Q: The target is the transcriptional regulator MraZ from Geobacter metallireducens: MFRGIYETTIDAKGRTSLPARFRDVLVESFGDERFFVTNSVPVDLGGGVYSSGLLIFPYQEWFIFEESFLNGKGLTSAQRNSIMRTIVAPAVECSADKLGRVLVPPHLRKNAVLEREILFVGAMKKVEIWSQSEWDKVRAHDMKAFPSDSEAVAELGL

The starting design is a 65-residue minibinder: YEELYDRLWDRINQMFERGEGITLEDLKEFLDAGEKAEESGDPADWRAAFELAARLFRRARRRLQ

The predicted pose of the binder on its target:
């Protein structure tokens, strides 16, 4: 499973280093060094402003998602189109080269507003990619929903 | 020199990740030099980028002593 927050850089051509620990997890836990990169699920930050980040799916996890999306029920036509254009259509298959470099395509870098400094965030079965500024916004937003002083938190062992 | 610079890319990133004397600013310097050389296409800029990388590795060693 992916855990940890790793700060690194991305160059003007979109080359970056997938953390060595996450490359190990791809092989050890998911059996495939390949993965897909696409936009993150948008978070409504308020006032019609949505979060901008990227999501890495291990190779087989992508097809699990695709199958679920194709067979899913309960989505309106508008919702299906939104997911199709936001998540499915922009997705690109990637892997690290023999030098450990990963190329993030221009359309994904632009949509996520990636800058020289980026974060790789382990999210169990997936990895997220954020600019520092977008990460700060999403974290602040998510803190409002943290179930502090709840039985749910105590039941989780927190 | 381009090929030599490229071979150092994974190592400098791994040293940064492991806290082995490479800072985020060092990574930025390394990337800036390579980008300049790619834009210019000038072999002298690739030599300068490789020489910068060597200096960053020497600096990293001194930080660990």

Where do they meet?

A: Binder helix 1 lies against the target's Ser17, Leu99 and Arg101 and reaches Ala20. Helix 2 covers the target's strand at Thr9, the loop from Asp11 to Lys13, and Arg116 and Glu117. All structures and outcomes here are computed predictions, untested by experiment.

Q: Does changing aspartate 10 to glycine, lysine 28 to tyrosine and glutamate 35 to leucine gain binding?

A: No, it is predicted to lose binding. The original residues form salt bridges with the target's Arg23, Glu117 and Arg116, respectively. Losing those charges may be the cost, but the variant cannot be placed reliably. The start remains the incumbent, the best design so far and the base for further substitutions.

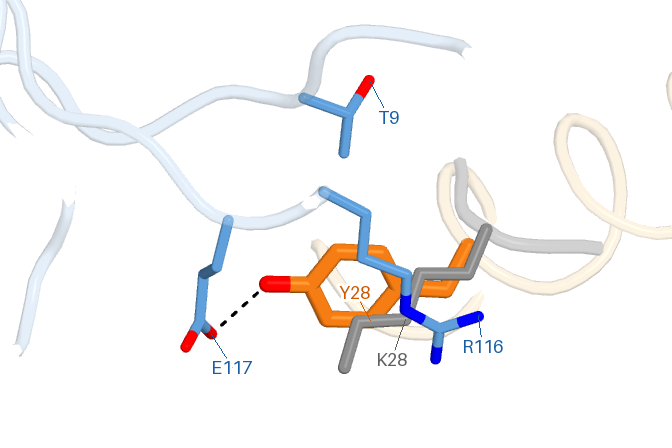
Lysine 28 to tyrosine, with the old side chain gray, the new one orange, and target Thr9, Arg116 and Glu117 blue. These views use one predicted model apiece and draw its polar contacts as dashes; only those that persist from model to model count as bonds in the text.

Q: With aspartate 6 to phenylalanine and glutamate 35 to phenylalanine, is the complex more or less stable?

A: Less stable, by prediction, with no dependable binding arrangement. Phenyl rings cannot replace the salt bridges to the target's Arg101 and Arg116, and either loss could matter.

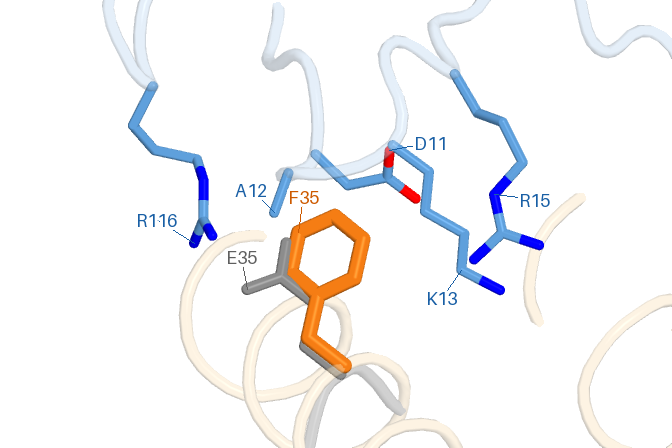
Glutamate 35 to phenylalanine, overlaid on the earlier pose, near target Asp11, Ala12 and Arg116.

Q: After glutamate 38 to tyrosine alone, does the binder hold on more or less avidly?

A: Less avidly, the prediction suggests. Binder Glu38, on helix 2, pairs with the target's Lys13 and Arg15. Where the tyrosine sits is uncertain, but this positive patch appears to want an acid.

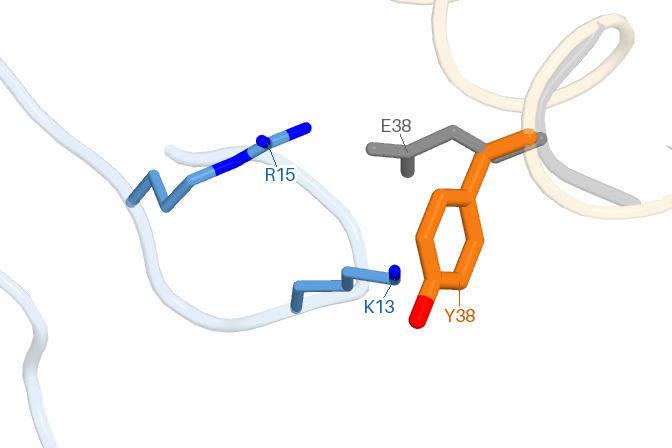
Glutamate 38 to tyrosine, overlaid on the earlier pose, beside target Lys13 and Arg15.

Q: Does the design with aspartate 6 to threonine and aspartate 10 to asparagine bind less well than the incumbent?

A: No, it is predicted to bind about as well, and the incumbent stays. Binder Thr6 hydrogen-bonds to the target's Arg101 in place of a salt bridge, while Asn10 keeps target Leu99 but loses Arg23 and Gly100. Neither helix 1 salt bridge seems essential.

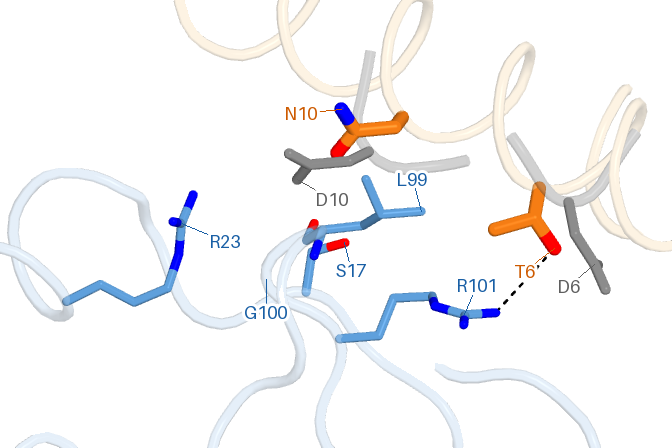
Aspartate 6 to threonine and aspartate 10 to asparagine, with target Arg23, Leu99 and Arg101.

Q: Is aspartate 10 to alanine with glutamate 35 to aspartate a gain-of-binding variant?

A: Yes, the predicted gain is large, and it becomes the incumbent. Binder Ala10 rests on the target's Leu99, plausibly a better neighbour for a methyl group than for a charge. The shorter Asp35 retains the bonds to target Arg116 and the Ala12 backbone. Elsewhere, binder Glu2 and Asp6 gain salt bridges to target Lys13 and Arg15. Neither substitution can be credited alone.

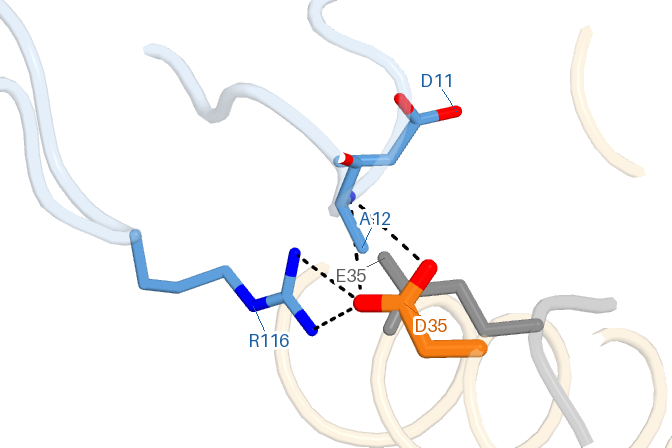
Glutamate 35 to aspartate, with target Asp11, Ala12 and Arg116.

Q: Would tryptophan 9 to phenylalanine, glutamate 17 to aspartate and leucine 31 to isoleucine make the complex more or less stable?

A: Far less stable, as modelled. The smaller ring keeps the target's Arg101 but loses Ser17. Binder Asp17 bonds to the target's Ala20 backbone instead of Ser17, and Ile31 trades target Thr9 for Asp11. Reduced contact with the target's strands may be responsible.

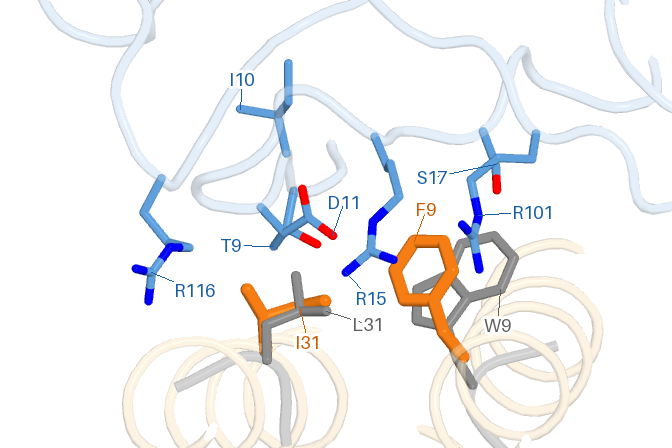
Leucine 31 to isoleucine and tryptophan 9 to phenylalanine, with target Thr9, Asp11, Ser17 and Arg101.

Q: After alanine 10 to serine, asparagine 13 to phenylalanine and phenylalanine 50 to tyrosine, is binding more or less avid?

A: Less avid, according to the prediction. Binder Ser10 still touches target Leu99, while Phe13 lies against target Thr9 and Ser17 but cannot make asparagine's hydrogen bond. Binder Trp9 changes partners too, suggesting that the added ring disturbs its surroundings. Position 50, on helix 3, has no lasting target contact either way.

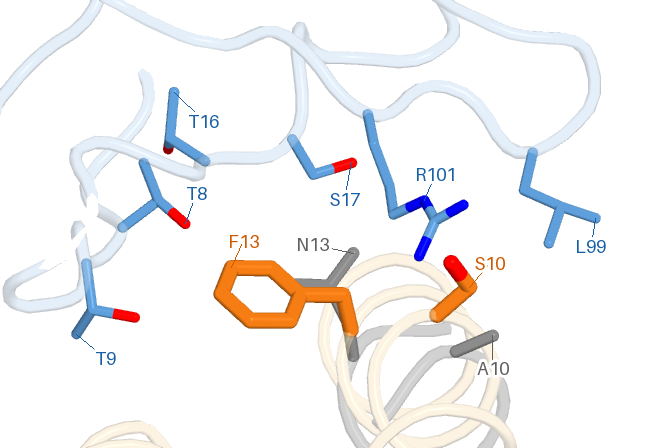
Asparagine 13 to phenylalanine and alanine 10 to serine, with target Thr9, Ser17 and Leu99.

Q: Does combining aspartate 6 to tryptophan, leucine 31 to valine and aspartate 32 to tyrosine weaken binding?

A: No, predicted binding improves, and all three enter the incumbent. Binder Trp6 replaces salt bridges with packing against the target's Arg15 and Arg101; arginines often lie well on aromatic rings. Val31 touches target Asp11 instead of Thr9 and Arg116, and Tyr32 only grazes that arginine, giving up a salt bridge. Binder Trp9 adds target Thr16, Leu99 and Gly100, so broader packing by helix 1 may explain the joint gain.

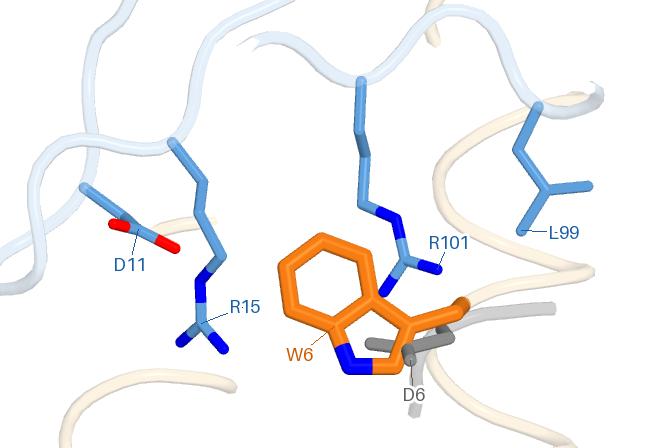
Aspartate 6 to tryptophan, with target Arg15 and Arg101.

Q: Is binding gained with tryptophan 6 to aspartate, tryptophan 9 to lysine and phenylalanine 16 to histidine?

A: No, a loss is predicted. Binder Asp6 and Lys9 form salt bridges with target Arg101 and Asp11, and His16 bonds to the target's Glu7 backbone. These polar links apparently cannot make up for the packing of two tryptophans.

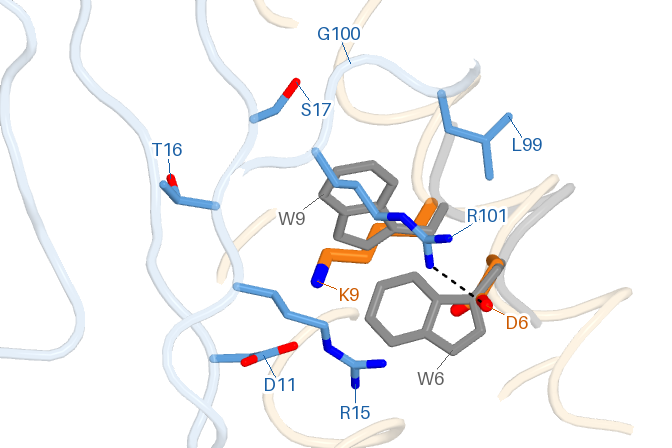
Tryptophan 9 to lysine and tryptophan 6 to aspartate, with target Asp11, Arg15 and Arg101.

Q: How does stability respond to tryptophan 9 to lysine, alanine 10 to methionine and aspartate 35 to asparagine?

A: The modelled complex is far less stable, and its new contacts are uncertain. Likely costs are the ring spanning the target's Thr16, Ser17 and Leu99 to Arg101, and the charge pairing with its Arg116.

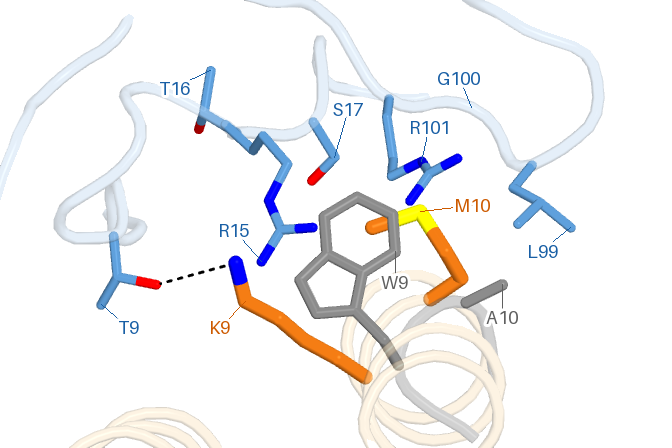
Tryptophan 9 to lysine and alanine 10 to methionine, with target Ser17, Leu99 and Arg101.

Q: After glutamate 2 to aspartate, glutamate 25 to aspartate and valine 31 to leucine, does it bind more or less avidly?

A: Far less avidly, by prediction. Binder Asp2 gains salt bridges to target Lys13 and Arg15, Asp25 avoids the like charge of target Glu117, and Leu31 adds target Thr9 and Arg116. Those contacts do not explain the drop, but binder Trp9 losing target Leu99, Gly100 and Arg101 might.

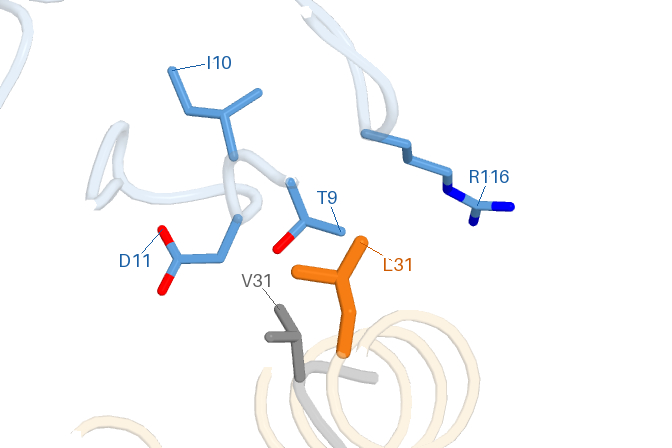
Valine 31 to leucine, with target Thr9, Asp11 and Arg116.

Q: Does the design with glutamate 2 to leucine, tryptophan 6 to tyrosine and glutamate 38 to threonine bind less well than the incumbent?

A: Yes, predicted binding is much weaker. Position 2 stays off the target, and binder Tyr6 keeps both arginine contacts while hydrogen-bonding to target Asp11. Thr38, however, loses the salt bridges to target Lys13 and Arg15, a likely cost given the earlier tyrosine at 38.

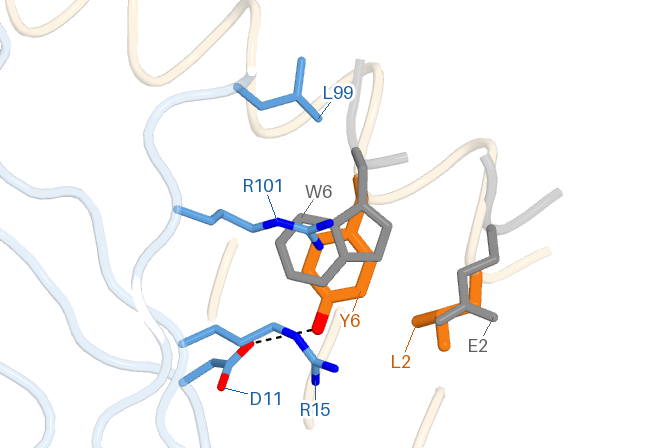
Tryptophan 6 to tyrosine and glutamate 2 to leucine, with target Asp11, Arg15 and Arg101.

Q: Should tryptophan 9 to tyrosine with leucine 27 to glutamine count as a gain of binding?

A: No, the computed loss is large, and no reliable pose emerges. Tyrosine offers less surface than tryptophan, and glutamine puts a polar group where binder Leu27 meets target Thr9. Either could undermine the packing.

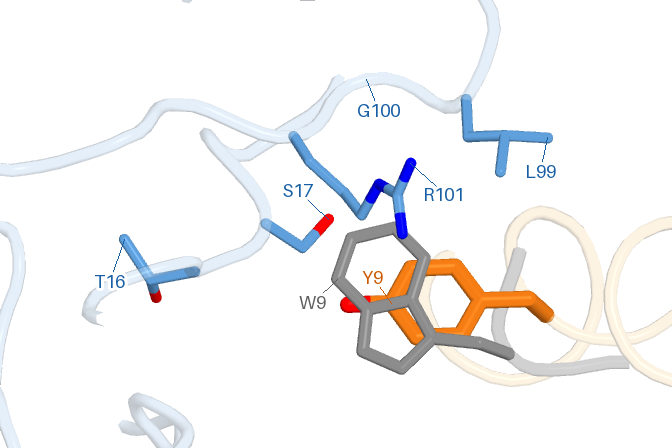
Tryptophan 9 to tyrosine, with target Thr16, Ser17, Leu99, Gly100 and Arg101.

Q: If phenylalanine 16 to histidine goes in alone, is the complex more or less stable?

A: More stable, as predicted, and this becomes the incumbent. Phenylalanine simply leans on the target's Glu7, whereas histidine hydrogen-bonds to its backbone, so a polar ring seems to suit this strand. Binder Asn13 also gains a hydrogen bond to target Thr8, and Glu17 settles against target Tyr6 and Pro19. The earlier design containing His16 therefore probably suffers from its tryptophan replacements.

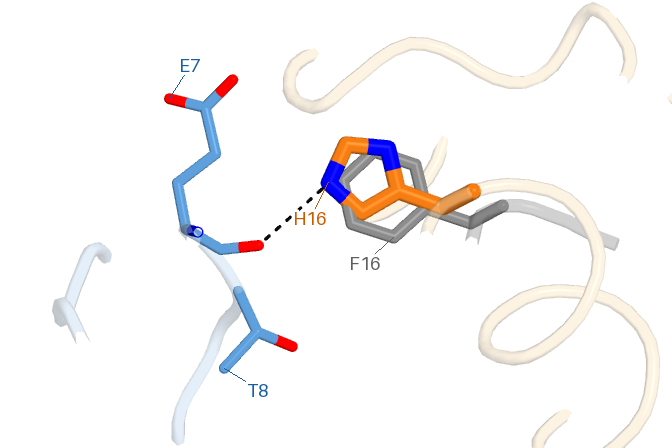
Phenylalanine 16 to histidine, with target Glu7 and Thr8.

Q: Is binding more or less avid after alanine 10 to tryptophan, leucine 24 to aspartate and tyrosine 32 to glutamine?

A: It is expected to be far less avid, with no trustworthy placement. Tryptophan may crowd the target's Leu99, and aspartate brings a negative charge to where leucine touches target Glu7 and Glu117. The ring against target Arg116 also goes.

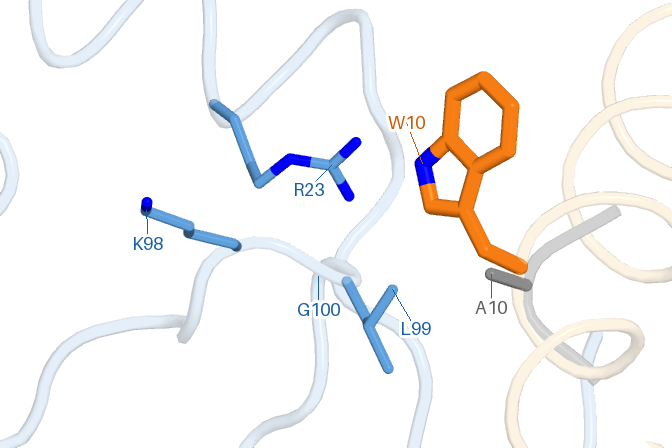
Alanine 10 to tryptophan, overlaid on the earlier pose, near target Arg23, Leu99 and Gly100.

Q: Does the lysine 28 to aspartate variant bind less well than the incumbent?

A: Yes, less well in the prediction. Binder Lys28, on helix 2, lies along target Thr9 and Arg116 and pairs with Glu117. Aspartate pairs with Arg116 instead but sits near the negative Glu117, apparently a poor exchange.

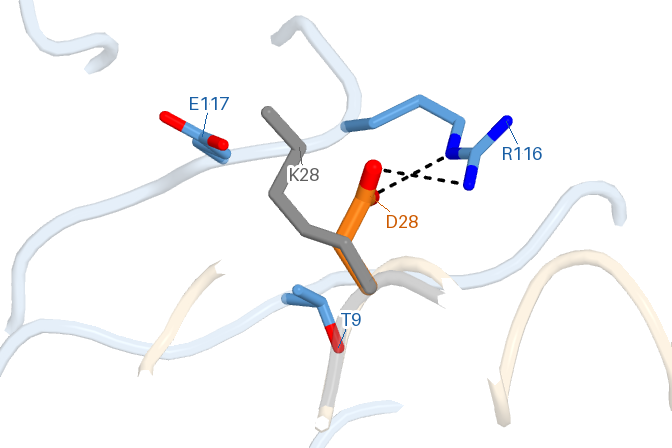
Lysine 28 to aspartate, with target Thr9, Arg116 and Glu117.

Q: Do glutamate 17 to aspartate and aspartate 35 to histidine gain binding?

A: No, predicted binding falls sharply. Binder Asp17 keeps the hydrogen bond to the target's Ala20 backbone but loses the one to Arg21, perhaps for lack of reach. His35 makes no steady contact, forfeiting target Ala12 and Arg116.

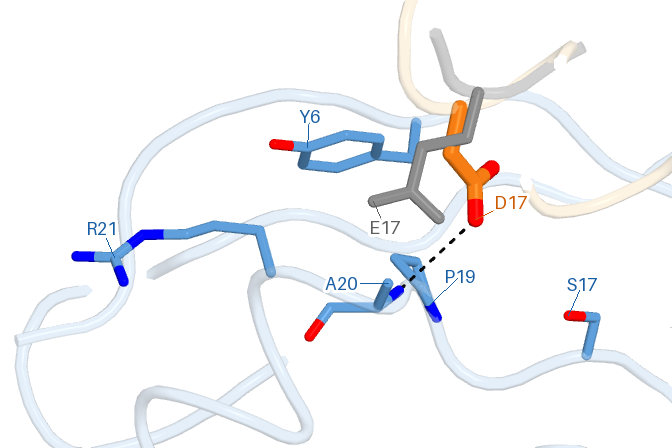
Glutamate 17 to aspartate, with target Tyr6, Pro19, Ala20 and Arg21.

Q: Which design ranks highest overall?

A: The one combining Trp6, Ala10, His16, Val31, Tyr32 and Asp35, predicted to bind far better than the start: YEELYWRLWARINQMHERGEGITLEDLKEFVYAGDKAEESGDPADWRAAFELAARLFRRARRRLQ

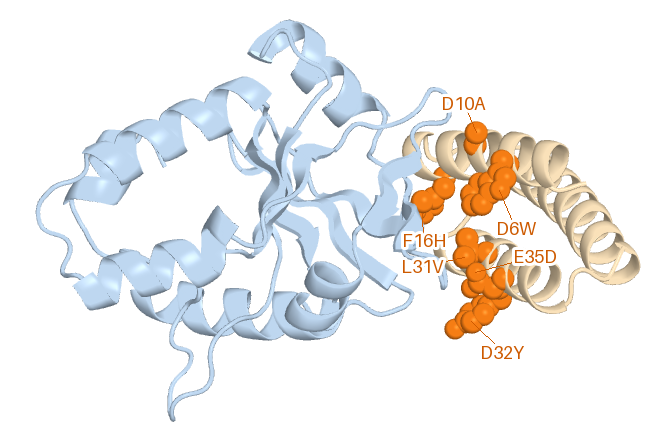
The final complex, with the target pale blue, the binder pale orange and side chains that differ from the start as orange spheres.

Q: What does this target want from a binder?

A: On helix 1, the predictions favor tryptophan at 6 against the target's Arg15 and Arg101, tryptophan at 9 between its Ser17 strand and Leu99 loop, and a small alanine at 10. Binder Asn13, His16 and Glu17 supply hydrogen bonds, with histidine the only gain isolated by a single substitution.

On helix 2, they favor leucines at 24 and 27, a compact valine at 31, and matched charges: lysine at 28 for target Glu117, aspartate at 35 for target Arg116 and the Ala12 backbone, and glutamate at 38 for target Arg15.

They argue against reversing the charge at 28 or removing the acid at 38. Replacing binder Trp9, shortening Glu17, adding bulk at 10 and removing the acid at 35 also fare poorly, though these appear only in combinations. Extra salt bridges do not seem to repay the loss of the binder's Trp9 packing.